# Designing a minibinder against a dioxygenase subunit

A tryptophan, bearer of the largest amino acid side chain, sits on a strand in our target site, among leucines, phenylalanines and a few charged residues. The target is the alpha subunit of protocatechuate 3,4-dioxygenase from Streptosporangium, possibly just one domain of it.

Target sequence: MPAPSLPPTPSQTVGPFFAYALPYAEGPFAVSEDHPDAIELHGRVLDGAGEPVPDALLEICQPGLFGRCPTEADGSYRFRTARPDTYIPLLVFARGLLKPVWTRVYLTGDAPFLAGLDPVRRGTLVASPSGERSYRFDVRLQGDRETVFLHHVPPRG

Starting binder: GIEELIEEFRKKPTYPHAVQLWVAIMELGEEDDDDLLEEFVEAFLDAALSSDPEEREQYAFLLEQIADHYPDTVYRVLKRYVERLQ

Co-folded model of the target and the binder:
């Protein structure tokens, strides 16, 4: 399934409207450091030119868990969460997006939904191991390697 | 299922629960379960109306995505709410 490109929208941008990553419990830390299934999920948010998006806000959710992380000046973000059963839903809010976009972060490439995508599109949804319990997932808002965003298309696991 | 998530959200209408429910709804395919969608929209509106302005804006932002996909459902619920206030 092709993901739609997000065109520039000069007058109807949604900037980061939640400068409060910290008002929710631990902000980007959905679980404690000693949680038995704790993992790190980190990466960068990049625009179509490959440049960092320093004013994005990311949110993750899993059953009973929530994390929120604004990007740093270099576009980087970091979460501590629990290893998912299948995938981690990820929402992205950024200046230049009319509406939030959302995607799935998979830790392995064998989910049935991924099998329906060509290898390039599949690769945009699979995080890369970056340490024993650490995974890298970059979000690319436009371009050849644009992350697959879900727009009411029913995902299958 | 989603019915249980709606009930959990109504008992504790926090933004994290709202996001969890929103993702579940956005992952529905082309479904004919209009009653479920109306329950979802009502739960979001009740939470937004009972929250402070900053949190209300967060709910409104998520609801706009639902309205783009299910405009008739959202319209029917909004119409009922406006009529109740008069």

This 86-residue minibinder meets the target through helices 2 and 4. All structures and binding outcomes here are computed, not measured. In each round, a script mutates the best binder so far, called the reference.

## The two contact helices

Problem: What does Gln65Glu do in helix 4?

Solution: Computed binding holds about steady, and the reference stays. Gln65 packs against the target's Lys99 and Pro100 and hydrogen-bonds to the proline's backbone. Glutamate lacks the amide donor and keeps only Lys99, whose opposite charge may offset the loss.

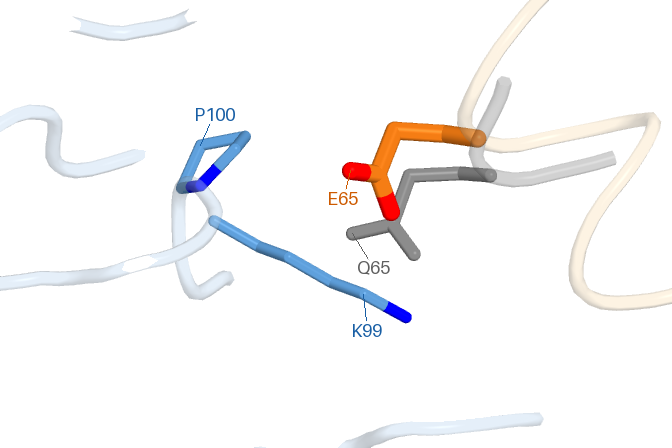
Gln65Glu beside target Lys99 and Pro100, with the old side chain gray, the new one orange and target residues blue. Dashes in these pictures mark polar contacts in a single prediction; the text follows the consensus of the predictions, so the two can differ.

Problem: How do Pro16Phe and Met26Arg fare in helix 2?

Solution: Computed binding goes down sharply, so both are discarded. Pro16 rests on the target's Tyr24 and Phe66, and Met26 on its Trp102, but the variant cannot be placed reliably. Either the bulky ring or the added charge could disturb these aromatic contacts.

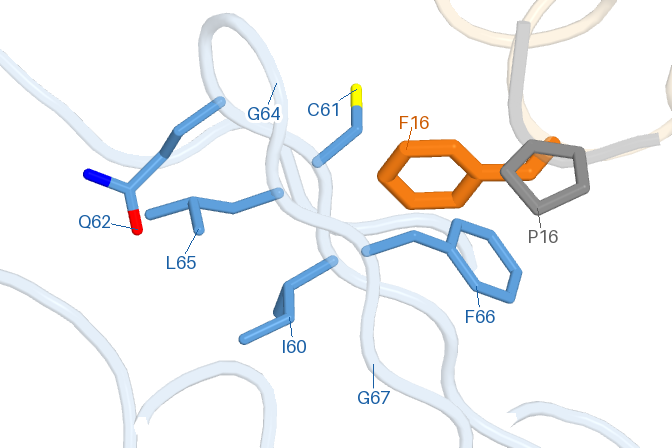
Pro16Phe, overlaid on the earlier pose, near target Cys61, Leu65 and Phe66.

Problem: What about Leu28Val in helix 2 with Glu54Leu in helix 4?

Solution: The pair is level by the score and is not kept. Position 28 has no lasting target contact either way. Leu54 reaches the target's Leu22, which the glutamate does not, and binder Glu57 meets target Phe17, without net benefit.

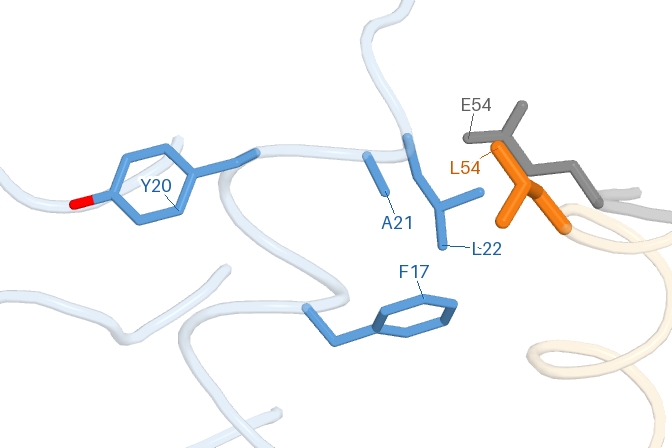
Glu54Leu near target Phe17 and Leu22.

## Helix 4 and the target's strands

Problem: What happens with Glu57Val and Gln65Leu, both in helix 4?

Solution: The variant is superior by the score and becomes the reference. Position 57 makes no consistent contact before or after. Leu65 gives up glutamine's hydrogen bond and Lys99 contact to lie against the target's Leu91, Pro100, Val101 and Trp102. The binder shifts, and its Gln20 gains a hydrogen bond to the target backbone. Burying leucine on a nonpolar patch plausibly helps, though neither mutation is tested alone.

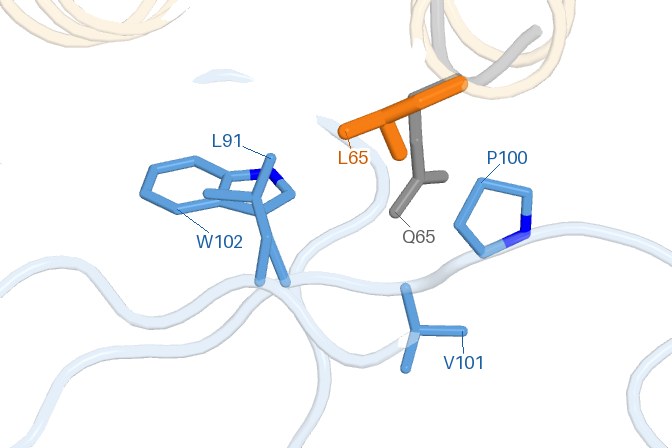
Gln65Leu with target Leu91, Pro100, Val101 and Trp102, the old binder overlaid on the new pose.

Problem: Where does Gln58Leu, on the same helix, lead?

Solution: Computed binding goes up, and Leu58 joins the reference. Glutamine leans on the target's Arg68, whereas leucine settles against its Leu57 and Phe93, a likely better match for a hydrocarbon side chain. As the pose adjusts, binder Glu27 forms a salt bridge with target Arg104.

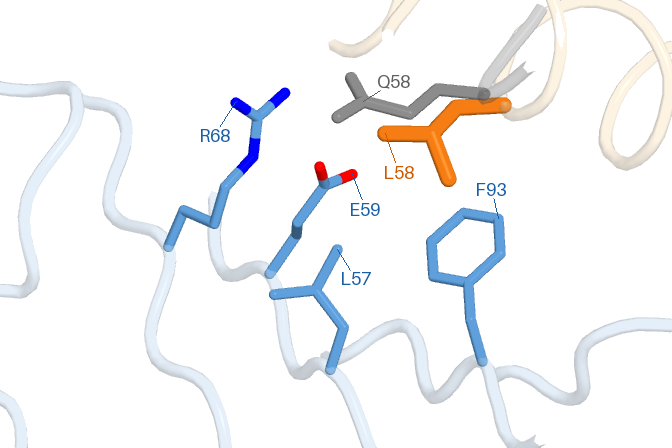
Gln58Leu among target Leu57, Glu59, Arg68 and Phe93, the old binder overlaid on the new pose.

## The polar contacts

Problem: What is the effect of Glu55Arg in helix 4?

Solution: It is inferior by the score and is dropped. Glu55 forms a salt bridge with the target's Arg68. Arginine pairs with the target's Glu26 instead, and the binder shifts. Salt bridges are apparently not interchangeable here, perhaps because the new positive charge lies near Arg68.

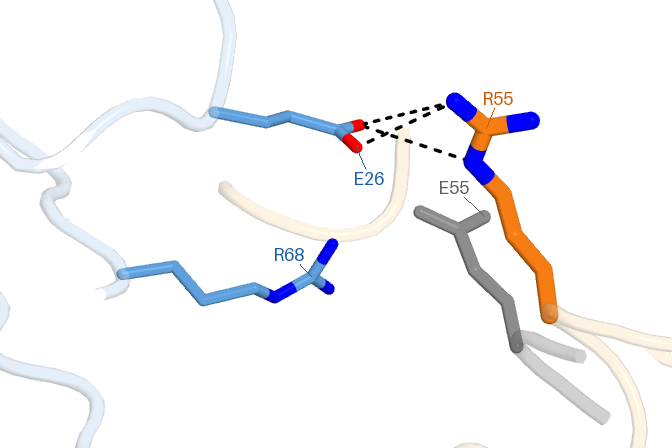
Glu55Arg with target Glu26 and Arg68.

Problem: And Leu28Phe in helix 2 with Glu55Phe in helix 4?

Solution: Computed binding goes down, leaving the reference unchanged. Leu28 grazes the target's Pro154, while Phe28 packs against its Arg156. Phe55 only brushes target Arg68. Both replacements of Glu55 lose that salt bridge, which suggests a common cause, although Phe28 may contribute.

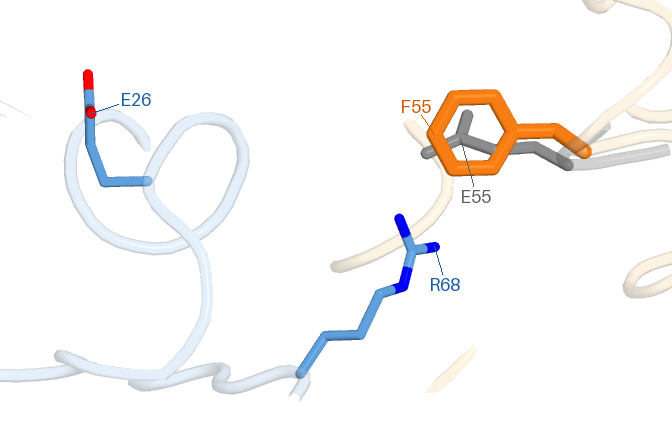
Glu55Phe near target Glu26 and Arg68.

Problem: How does helix 2 respond to Gln20Leu and Glu27Asp?

Solution: The pair is inferior by the score, and neither carries forward. Gln20 touches the target's Cys61 and hydrogen-bonds to the backbone of its Gln62 and Leu65. Leucine offers only packing on target Pro63. The shorter Asp27 stops packing on target Tyr87 but preserves glutamate's hydrogen bond to it, along with the Trp102 contact and Arg104 salt bridge.

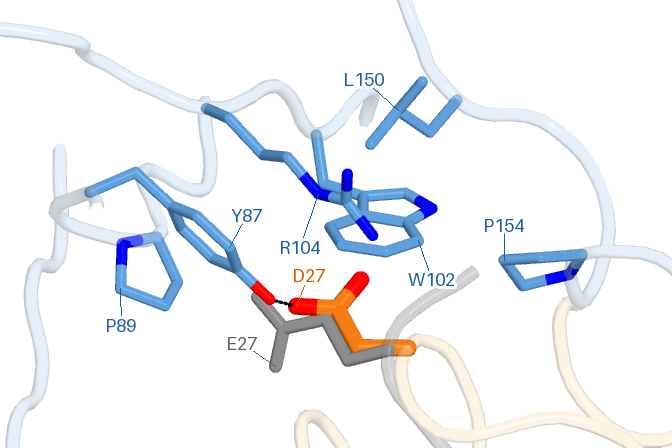
Glu27Asp with target Tyr87, Trp102 and Arg104.

Problem: What does Gln20Leu do alone?

Solution: Computed binding goes down, so Gln20 stays. Leucine again trades the target's Cys61 and both backbone hydrogen bonds for Pro63. Exposed backbone seems to prefer a polar partner. This mutation could account for the previous round's decline, leaving the effect of Asp27 unresolved.

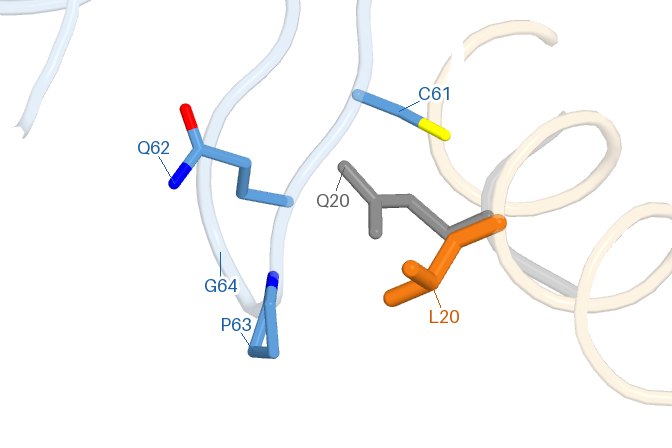
Gln20Leu near target Cys61, Gln62 and Pro63, the old binder overlaid on the new pose.

Problem: What comes of Glu27Leu in helix 2 with Glu30Asp in the following loop?

Solution: The result is far inferior by the score and is set aside. Leu27 packs on the target's Pro89 and Trp102 but cannot reproduce glutamate's bonds to Tyr87 and Arg104. The pose shifts, and binder Met26 leaves target Trp102. Since neither acid at position 30 holds a target contact, losing Glu27 is the likelier cause.

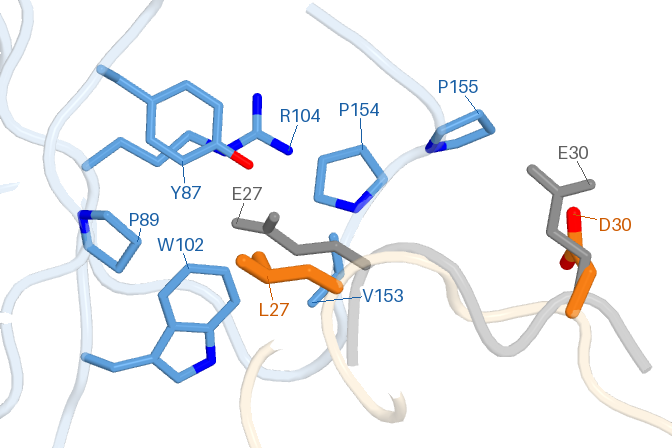
Glu27Leu and Glu30Asp, shown with target Tyr87, Pro89, Trp102 and Arg104.

Problem: How do Glu27Ile in helix 2 and Leu58Asn in helix 4 compare with the reference?

Solution: Computed binding goes down steeply, and both are rejected. Ile27 merely skims the target's Tyr87, with no hydrogen bond or salt bridge. Asn58 abandons target Leu57 and Phe93 to touch Leu22 and hydrogen-bond to Arg68. A polar anchor and a nonpolar one vanish together, so their costs cannot be separated.

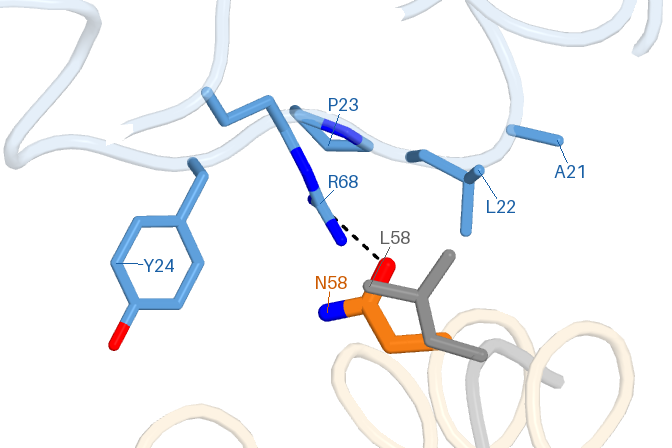
Leu58Asn near target Leu22, Tyr24 and Arg68, the old binder overlaid on the new pose.

## The periphery and the main interface

Problem: What does Glu83Lys change in helix 5?

Solution: Computed binding barely moves, and the reference stands. Neither side chain engages the target, which probably explains why the charge reversal is tolerated.

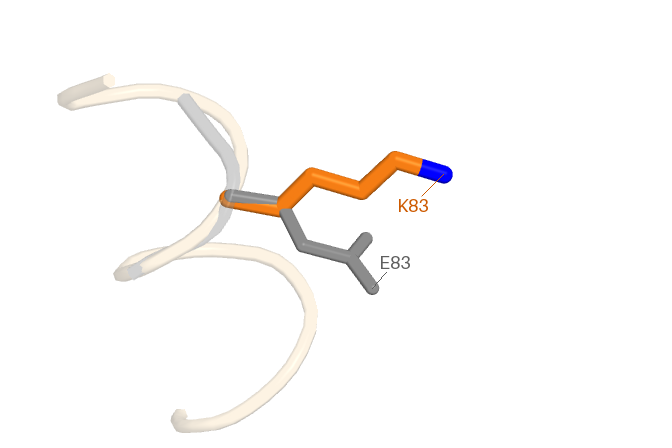
Glu83Lys, the old binder overlaid on the new pose, with no target residue close enough to draw.

Problem: What follows from Phe61Gly in helix 4 and Tyr75Arg in helix 5?

Solution: This variant is superior by the score and takes over as the reference. Phe61 packs on the target's Phe93 and Pro100, while glycine hardly reaches Pro100. Position 75 has no regular target contact in either form. The contacts do not explain the gain. Removing the ring might let the shifted binder seat better, but either mutation could be responsible.

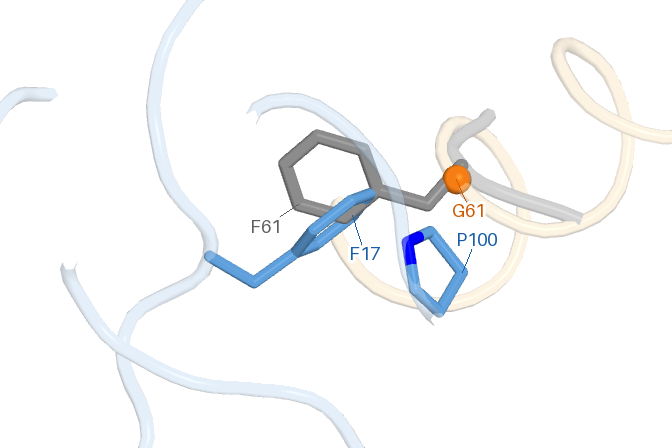
Phe61Gly near target Phe17 and Pro100, the old binder overlaid on the new pose.

Problem: How does Glu54Ala fare in helix 4?

Solution: It is roughly equal by the score, so Glu54 remains. Glutamate now rests on the target's Leu22, and the small alanine loses that contact. Together with the earlier leucine variant, this suggests an undemanding position.

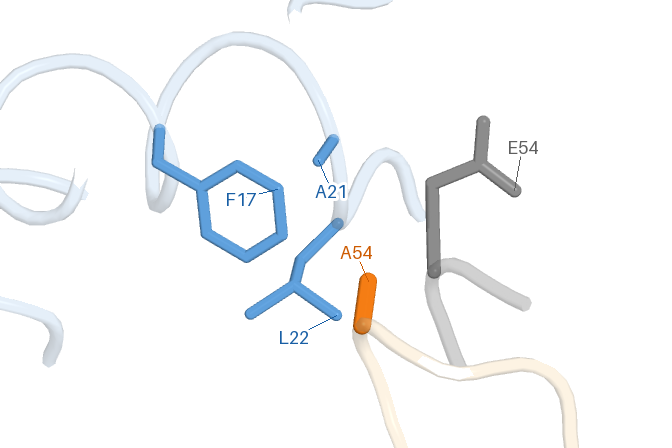
Glu54Ala near target Phe17, Ala21 and Leu22.

Problem: What about Glu27Arg in helix 2 with Leu62Ser in helix 4?

Solution: Computed binding goes down heavily, and neither is adopted. No trustworthy pose emerges. Arginine would put a positive charge where Glu27 pairs with the target's Arg104, and serine would remove the bulk that Leu62 lays on target Leu91 and Phe93. Either could undermine the interface.

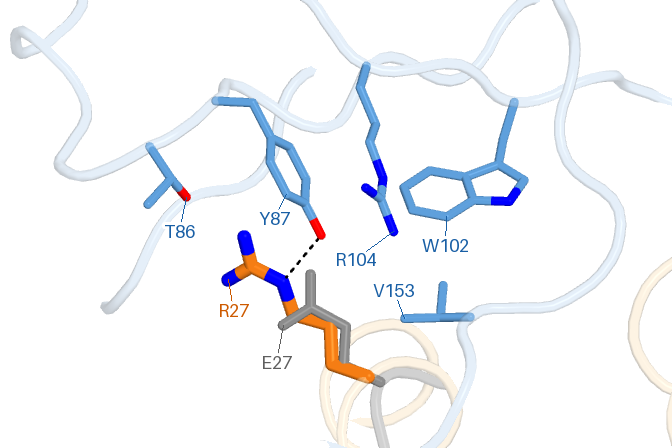
Glu27Arg near target Tyr87, Trp102 and Arg104.

## What this target wants

The best design carries Glu57Val, Gln58Leu, Phe61Gly, Gln65Leu and Tyr75Arg. It is far superior to the start by the score, and its interface is predicted with confidence.

Final binder: GIEELIEEFRKKPTYPHAVQLWVAIMELGEEDDDDLLEEFVEAFLDAALSSDPEERVLYAGLLELIADHYPDTVRRVLKRYVERLQ

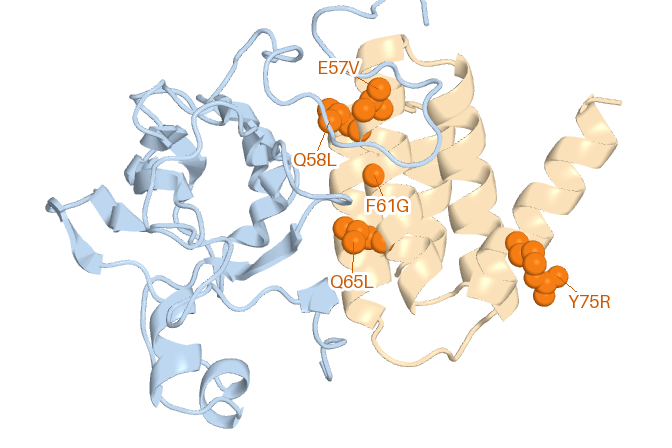
The final complex, with the target pale blue, the binder pale orange and side chains that differ from the start as orange spheres.

On helix 4, the predictions favor nonpolar side chains: Leu58 against the target's Leu57 and Phe93, Leu62 against Leu91 and Phe93, and Leu65 by Pro100. Only Leu58's benefit is shown in isolation. Binder Asp68 adds a salt bridge to target Lys99, and position 61 needs no large ring, at least alongside Arg75.

On helix 2, they favor an acid at position 27, facing the target's Tyr87 and Arg104. Every variant without one is far inferior by the score, though each carries a second mutation. Binder Tyr15 and Pro16 cover target Phe66, while Trp22 and Met26 cover target Trp102, so these are sensible to preserve.

The predictions also favor keeping binder Gln20 and Glu55, although their polar bonds are not seen in the final model. Avoid leucine at position 20, arginine at 55, and giving up polar anchors merely to add nonpolar contact.